This site on an archaeal PIN domain protein, a putative nucleic acid-binding protein, poses a mixed chemical problem. Its helices set leucines and aromatic rings among aspartates and glutamates, so a binder must cover nonpolar surface while giving the carboxylates polar partners.

Target sequence: MTTAVDTNALLALLYDDAHADASEAALRRAYRNGQVVITPVVYAELAADGHFESAAALDEFLTDLSIQRTDPSQAALFRAGETFQQYTDRRPAGLQCPSCGTEQTIPCTECGTDLTPRQHIAADFLIGAHAAVDCERLLSFDSGFYATYFPSLAVAPE

Starting nanobody sequence: QVQLVESGGGMVQPGGSLRLSCAASGFTFRLKAMSWVRRAPGKGPEWVSYISMLGINIDYADSVKGRFTISRDNAKNTLYLQMNSLKPEDTALYYCARNARATEYDLFDIWGQGTQVTVSS

Modelled complex:
């Protein structure tokens, strides 16, 4: 069995936050059942966090955890794009407040054009698609997103 | 402020058992690989055992394999060494040590004071 790991589960270990014990227990269970992997996107998000001073330091952390970085298959990449398209078809056309979610109409102060969301595939679609297509499970503390967009994906810890 | 404090040493007969503990403070214990190192009378330090951050990778010196078990409890910031089938040649001062790098079993940056283990008839 192959378990993919989301960035938030590894950050929980790094910062010893309220999820650290649950993340450790879930990783230990995953190792008893098989391999533990991350996508390159998770690697990049860990690098962007700022905890690691170099790629060598991040690699040492992953090696100590026996985590392999694996590339998504072409099928996983295509599924990520399809699923992102479903998300963009569902979301409001305007910007949403990051705190309350209310749709806002905000004109550009220079030209008056209404601002719209940027069309960038989010990392979670790549992570979820790799887990769903190339693996058997995902370890993540963001179960709501994956329940919505990857409903057949098993997500630990429950 | 970084501290490693060993306990659980004592005198025991050959074939006996002891469990050593090491309480860690002043650093994020979960993120560090840890080792036990011993120093027998009149000898230099000898690496005994290694455990990675989550206990996924564990290793032992040949002289203790099958008799000693290293473990850690990251919620309690504590490292353990269960020593079974003790022999007179296991008599030593046992140190808890923090590995300087996860991939180097014999490079340590912090040491405890040690706890004495004496195995004699």
């Amino acid at each position: 069995m192959t378990t993919a790991v989301d960035t938030n589960a590894l950050l929980a270990l790094l910062y010893d936050d309220a999820h650290a014990d649950a993340s450790e227990a879930a990783l230990r269970r995953a190792y008893r059942n098989g391999q533990v992997v991350i996508t390159p996107v998770v690697y990049a998000e860990l690098a962007a966090d700022g905890h690691f001073e170099s790629a060598a330091a991040l690699d040492e952390f992953l090696t100590d955890l026996s985590i392999q970085r694996t590339d998504p298959s072409q099928a996983a990449l295509f599924r990520a794009g399809e699923t992102f398209q479903q998300y963009t078809d569902r979301r409001p056309a305007g910007l949403q407040c990051p705190s309350c979610g209310t749709e806002q109409t905000i004109p550009c102060t220079e030209c008056g054009t209404d601002l719209t969301p940027r069309q960038h595939i989010a990392a979670d679609f790549l992570i979820g698609a790799h887990a769903a297509v190339d693996c058997e499970r995902l370890l993540s503390f963001d179960s709501g997103f994956y329940a919505t967009y990857f409903p057949s994906l098993a997500v630990a810890p429950e | 402020q970084v501290q490693l404090v060993e306990s659980g040493g004592g005198m025991v007969q050959p074939g006996g058992s002891l469990r050593l503990s090491c309480a860690a403070s002043g650093f994020t214990f979960r993120l560090k690989a840890m080792s036990w190192v011993r120093r027998a009378p009149g000898k230099g330090p000898e690496w005994v055992s290694y455990i990675s951050m989550l206990g996924i990778n564990i290793d032992y010196a040949d002289s203790v394999k099958g008799r000693f078990t290293i473990s850690r409890d990251n919620a309690k910031n504590t490292l353990y060494l269960q020593m079974n089938s003790l022999k007179p040649e296991d008599t030593a001062l046992y140190y808890c040590a923090r590995n300087a790098r996860a991939t180097e079993y014999d490079l340590f940056d912090i040491w405890g004071q040690g706890t004495q283990v004496t195995v004699s008839s």

All structures and binding changes are computed, not measured, and reflect a model's assessment of each interface. Numbering is sequential along each chain, and residues belong to the nanobody unless assigned to the target. The starting design is the first lead.

## Variant 1

Glutamine in place of Asn57 accompanies serine in place of Arg101. Asn57, in CDR2, hydrogen-bonds to target Ser66 and the target Asp64 backbone; Arg101, in CDR3, rests against target Glu60. The pair leaves predicted binding about where it was, and neither edit is kept. Gln57 switches its backbone partner to target Thr63 and Ser101 hydrogen-bonds to target Glu60, apparently an even trade.

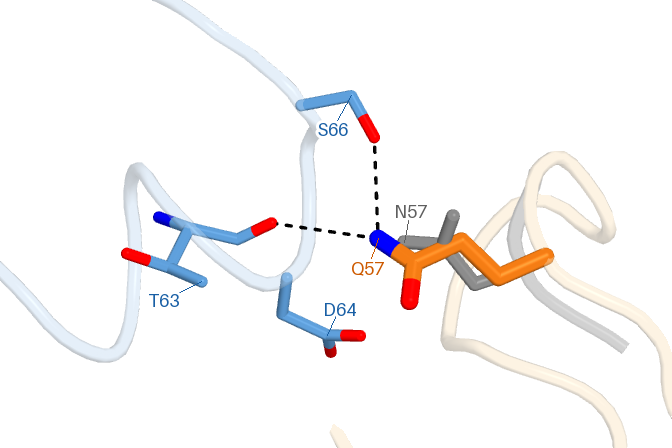
Glutamine (orange) in place of Asn57 (gray), with target Thr63, Asp64 and Ser66 (blue). Each close-up shows one of several predicted models, with close polar atoms joined by dashes; the discussion ignores those that don't recur across predictions.

## Variant 2

Tryptophan in place of Leu54 (CDR2) comes with histidine in place of Ala102 (CDR3). Leu54 contacts target Glu24, Leu27 and Leu65, and Ala102 meets target Glu60 and Asp64. Predicted binding deteriorates sharply. No reliable pose emerges, though either ring may be too bulky.

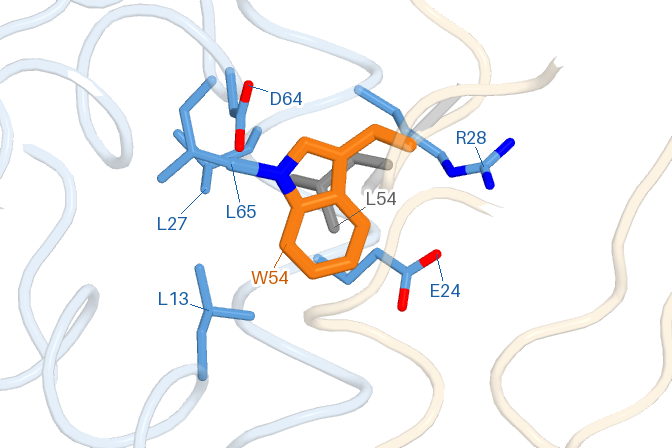
Tryptophan in place of Leu54, with target Glu24, Leu27 and Leu65.

## Variant 3

The edits are methionine in place of Leu31 (CDR1), isoleucine in place of Gly55 (CDR2) and glycine in place of Ala102. Leu31 touches target Leu14, Gly55 grazes target Arg28, and Ala102 meets target Glu60 and Asp64. The predicted effect on binding is a reduction. Met31 reaches target Leu13, Phe61 and Leu65, and Ile55 leans on target Arg28, but Gly102 retains little contact. Met53 and Leu54 lose their backbone hydrogen bonds, which may outweigh the added packing.

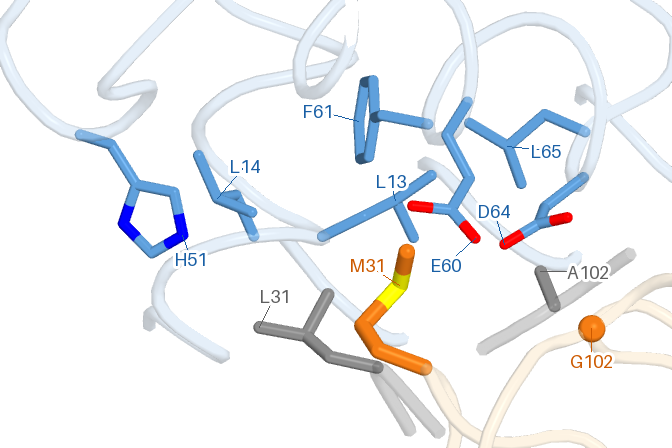
Methionine in place of Leu31 and glycine in place of Ala102, with target Leu13, Phe61 and Asp64.

## Variant 4

Phenylalanine in place of Leu31, beside target Leu14, joins threonine in place of Ser52, a CDR2 residue grazing target Asp64. Placed in the current lead, they shift predicted binding very unfavorably. The pose is uncertain, so crowding is only a conjecture.

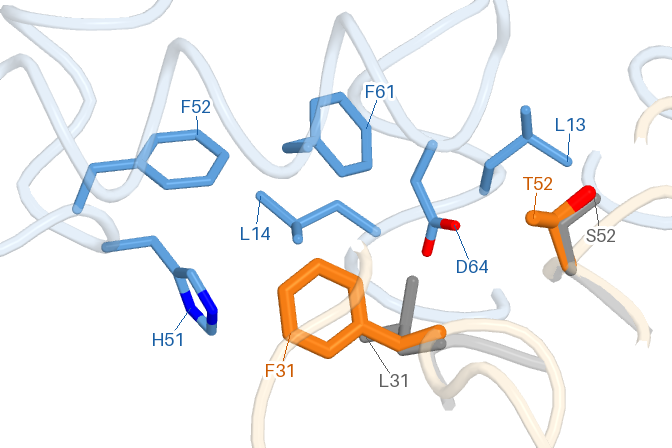
Phenylalanine in place of Leu31 and threonine in place of Ser52, with target Leu14 and Asp64.

## Variant 5

Arginine in place of Met53 comes with glycine in place of Arg101, the neighbor of target Glu60. Met53, in CDR2, lies against target Phe61, Asp64 and Leu65. Predicted binding deteriorates greatly. No dependable pose results, but a charge may be costly in this largely nonpolar patch.

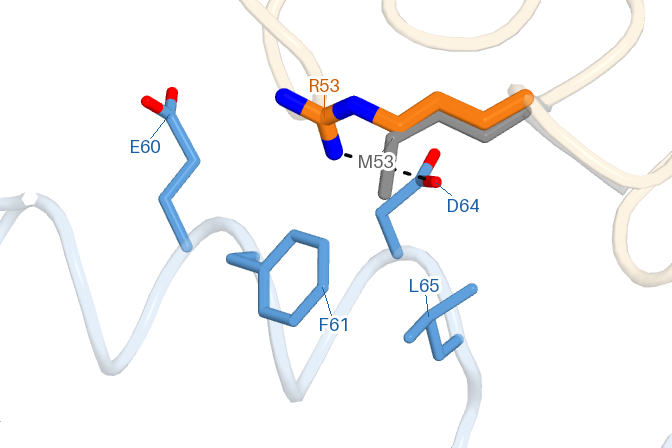
Arginine in place of Met53, with target Phe61, Asp64 and Leu65.

## Variant 6

Isoleucine in place of Met53 and threonine in place of Arg101 alter the same contacts. Judged against the current lead, predicted binding is reduced. Ile53 keeps methionine's packing partners, but it and Asn57 lose their hydrogen bonds with target Asp64, and Thr101 hardly reaches target Glu60. A branched side chain may fit position 53 less comfortably.

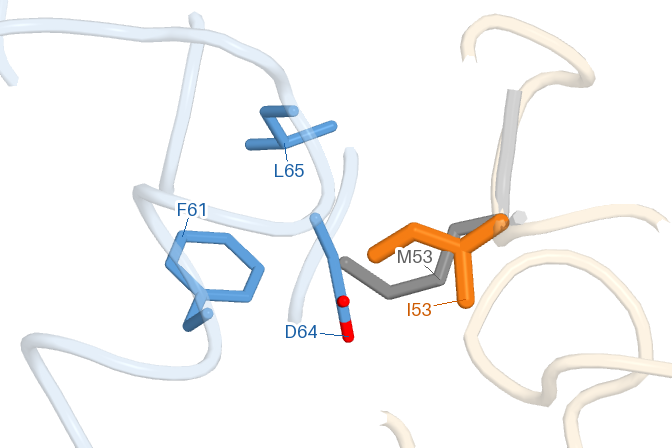
Isoleucine in place of Met53, with target Phe61, Asp64 and Leu65.

## Variant 7

Valine in place of Leu54 accompanies serine in place of Leu107. Leu54 contacts target Glu24, Leu27 and Leu65, whereas Leu107, in CDR3, has no consistent partner. The pair favorably shifts predicted binding and becomes the current lead. Val54 exchanges target Leu27 for Leu13 and keeps the backbone hydrogen bond to target Arg28. The shorter side chain may seat better, although Ser107 could contribute indirectly.

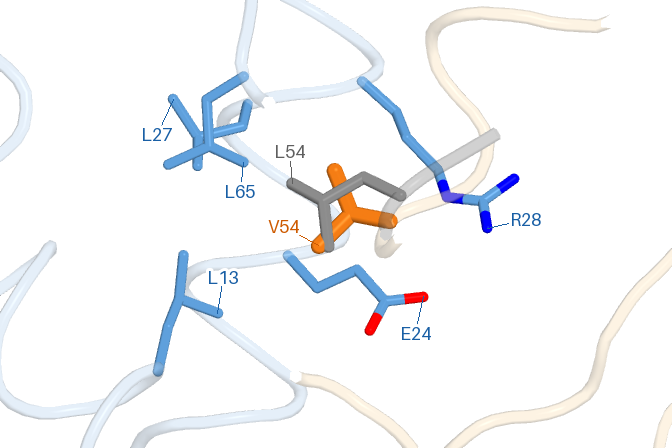
Valine in place of Leu54, with target Leu13, Glu24, Leu27 and Leu65.

## Variant 8

This variant has valine in place of Thr28, lysine in place of Arg30 and glycine in place of Val54. In CDR1, Thr28 grazes target Asp16, and Arg30 forms salt bridges with target Asp16, Asp21 and Glu24; Val54 contacts target Leu13, Glu24 and Leu65. Predicted binding deteriorates sharply, with no reliable pose. Lysine probably cannot span three carboxylates as arginine does, and glycine offers no side chain for packing.

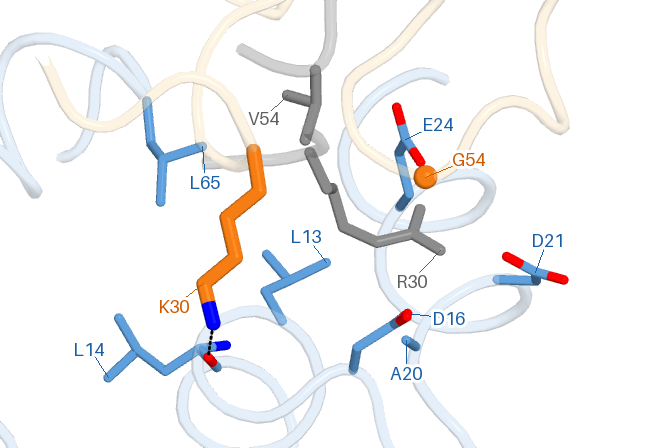
Lysine in place of Arg30 and glycine in place of Val54, with target Asp16, Asp21, Glu24 and Leu65.

## Variant 9

Leucine in place of Asn57 joins methionine in place of Arg101. Asn57 bonds to target Asp64 and Ser66, while Arg101 now only skims target Glu60. The expected effect is a reduction in binding. Both new residues make only faint contact, and Tyr50 loses a hydrogen bond to target Asp64. Leucine's lack of a polar group is a likely cause.

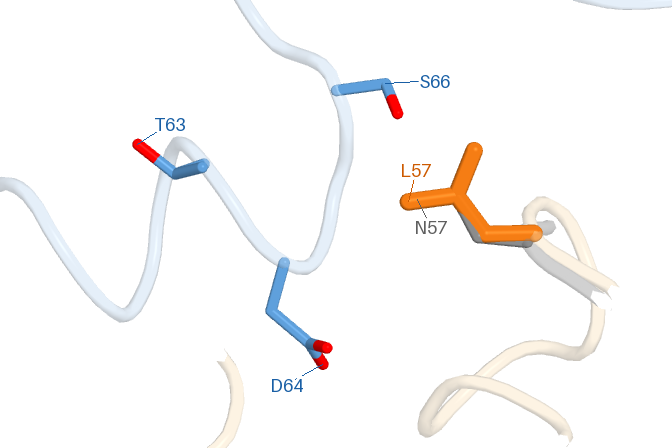
Leucine in place of Asn57, with target Thr63, Asp64 and Ser66.

## Variant 10

Tryptophan in place of Gly55, near target Arg28, comes with asparagine in place of Ala102, which meets target Glu60 and Asp64. These edits unfavorably shift predicted binding. Trp55 covers target Glu24, Arg28 and Tyr31, and Asn102 hydrogen-bonds to target Asp64, but Tyr50, Met53 and Asn57 lose their bonds to that residue. The new contacts seem to displace a better network.

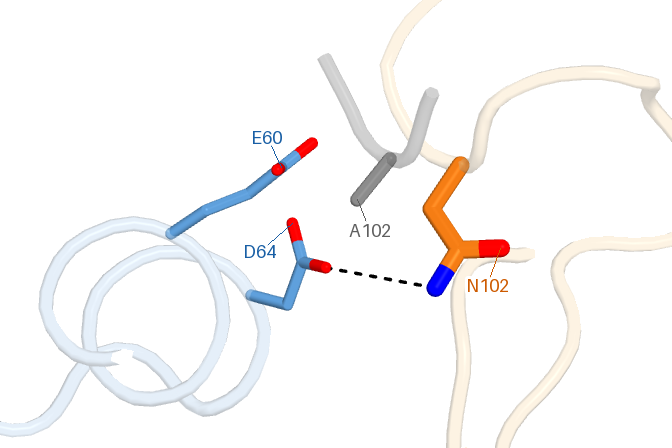
Asparagine in place of Ala102, with target Glu60 and Asp64.

## Variant 11

Tryptophan in place of Val54 accompanies tyrosine in place of Arg101. Val54 sits among target Leu13, Glu24 and Leu65, and Arg101 skims target Glu60. Modelled binding deteriorates greatly, and the pose is unresolved. As in variant 2, position 54 may lack room for an indole, though tryptophan is not tested alone.

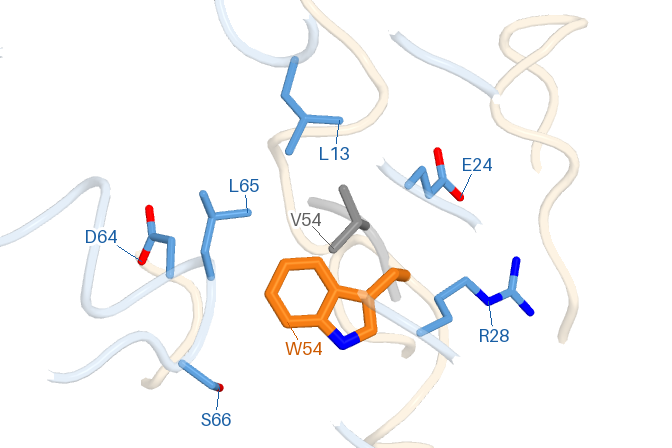
Tryptophan in place of Val54, with target Leu13, Glu24 and Leu65.

## Variant 12

Asparagine in place of Leu31, which rests on target Leu14, joins serine in place of Arg101, at the edge of target Glu60. The predicted effect on binding is an improvement, and both edits enter the current lead. Asn31 hydrogen-bonds to the target Leu14 backbone and Ser101 to target Glu60, while Thr103 gains contact with target Thr63. Short polar groups appear to suit both positions, although their contributions cannot be separated.

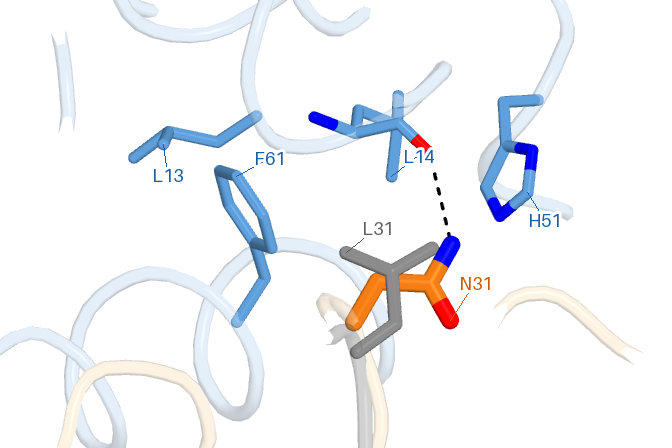
Asparagine in place of Leu31, with target Leu13 and Leu14.

## Variant 13

The edits are leucine in place of Asn31, arginine in place of Met53 and proline in place of Ala100. Asn31 bonds to target Leu14, Met53 contacts target Phe61, Asp64 and Leu65, and Ala100 (CDR3) has no regular partner. Predicted binding shifts unfavorably. Arg53 gains a salt bridge with target Asp64 but leaves target Leu65, Leu31 packs without the hydrogen bond, and Pro100 grazes target Glu60. The salt bridge apparently cannot repay the losses.

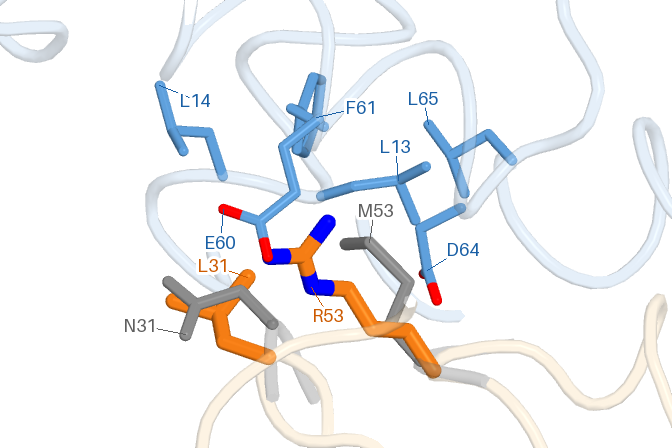
Arginine in place of Met53 and leucine in place of Asn31, with target Leu14, Asp64 and Leu65.

## Variant 14

Tyrosine in place of Arg30 comes with lysine in place of Ala102. Arg30 pairs with target Asp16, Asp21 and Glu24, and Ala102 abuts target Glu60 and Asp64. Predicted binding deteriorates sharply, leaving no trustworthy pose. Tyrosine cannot form salt bridges, and lysine may be too long despite its complementary charge.

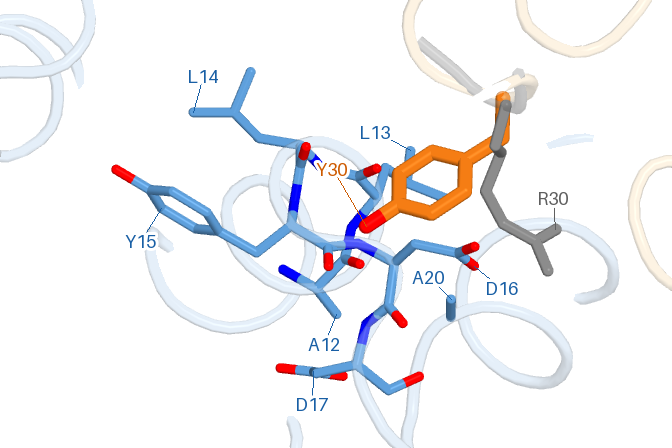
Tyrosine in place of Arg30, laid onto the current lead's pose, with target Leu13, Asp16 and Ala20.

## Variant 15

This variant has arginine in place of Lys32, isoleucine in place of Met53 and glutamine in place of Asn57. Lys32 (CDR1) has no stable partner, Met53 contacts target Phe61, Asp64 and Leu65, and Asn57 bonds to target Asp64 and Ser66. The predicted effect on binding is a large reduction. Arg32 stays unengaged, Ile53 keeps methionine's contacts, and Gln57 bonds to target Thr63 and Ser66. Arg30, Val54 and Thr103 lose some packing, but the contacts do not explain so large a drop.

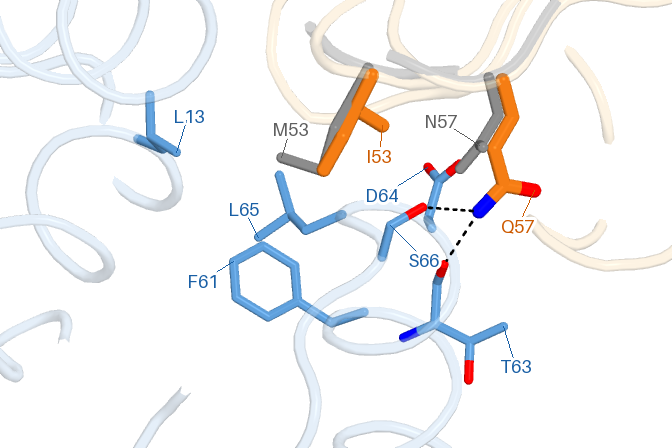
Isoleucine in place of Met53 and glutamine in place of Asn57, with target Phe61, Thr63, Asp64 and Ser66.

## Variant 16

Glycine in place of Ser52 joins glutamine in place of Asn57 and arginine in place of Tyr105. Ser52 grazes target Asp64, Asn57 bonds to target Asp64 and Ser66, and Tyr105 (CDR3) makes no lasting contact. Together they favorably shift predicted binding, and all enter the current lead. Gln57 bonds to target Ser66 and the target Thr63 backbone and also lies against target Asp64; Gly52 and Arg105 add no contacts. Since earlier Gln57 variants bring no gain, context probably matters, perhaps glycine's flexibility or arginine's charge near an acidic surface.

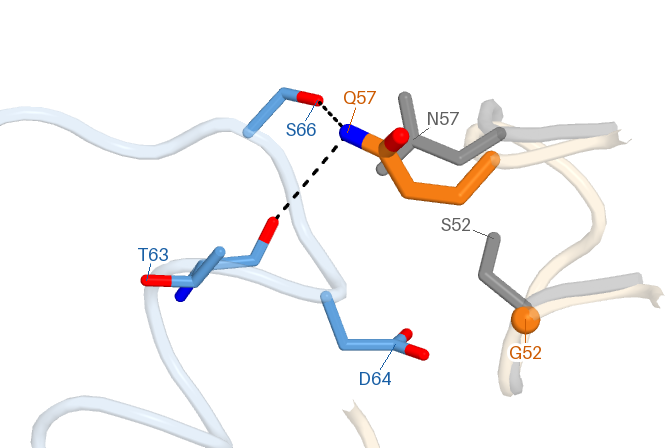
Glutamine in place of Asn57 and glycine in place of Ser52, with target Thr63, Asp64 and Ser66.

## Variant 17

The edits are serine in place of Gly52, tyrosine in place of Ser101 and tyrosine in place of Arg105. Gly52 grazes target Asp64, Ser101 hydrogen-bonds to target Glu60, and Arg105 is unengaged. Predicted binding deteriorates. Tyr101 touches target Glu60 without bonding, Thr103 loses contact with that residue, and Gln57 trades packing against target Asp64 for a bond to its backbone. A looser hold on target Glu60 may contribute, as may either reversion.

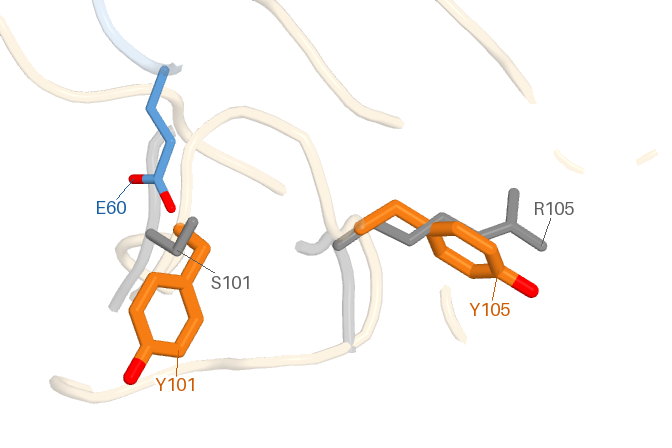
Tyrosine in place of both Ser101 and Arg105, with target Glu60.

## What the target wants

Variant 16 is the best design, with predicted binding far better than that of the start. It carries Val54 and Ser107 from variant 7, Asn31 and Ser101 from variant 12, and its own Gly52, Gln57 and Arg105.

Final sequence: QVQLVESGGGMVQPGGSLRLSCAASGFTFRNKAMSWVRRAPGKGPEWVSYIGMVGIQIDYADSVKGRFTISRDNAKNTLYLQMNSLKPEDTALYYCARNASATERDSFDIWGQGTQVTVSS

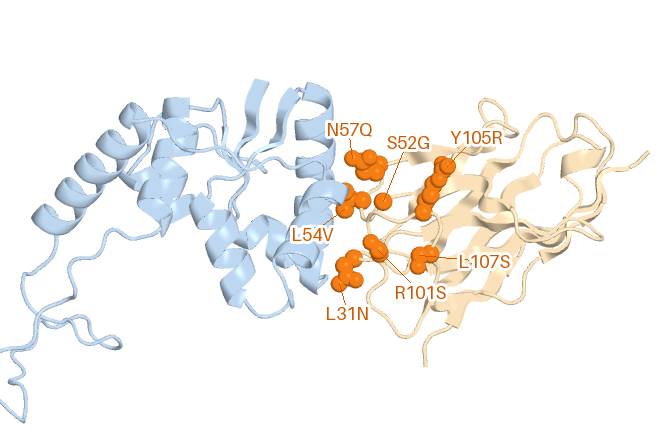
The final complex, with the target pale blue, the nanobody pale orange and side chains that differ from the start as orange spheres.

The predictions favor a compact nonpolar center in CDR2: flexible Met53 against target Phe61 and Leu65, small Val54 against target Leu13 and Leu65, and Ile56 against target Leu27 and Tyr31. The backbones of Met53 and Val54 bond to target Asp64 and Arg28, respectively.

Around this center they favor polar partners. Arg30 bridges target Asp16, Asp21 and Glu24, the last also bonded by framework Asn74. An amide at position 31 reaches the target Leu14 backbone, and another at 57 engages target Ser66 and nearby backbone. Small Ser101 and Ala102 suit target Glu60.

Because every edit comes with others, these preferences remain inferences. The predictions argue against replacing Arg30, Met53 or Ala102, against tryptophan or glycine at 54, bulk at 55 and leucine at 57, and against adding packing at the cost of backbone hydrogen bonds.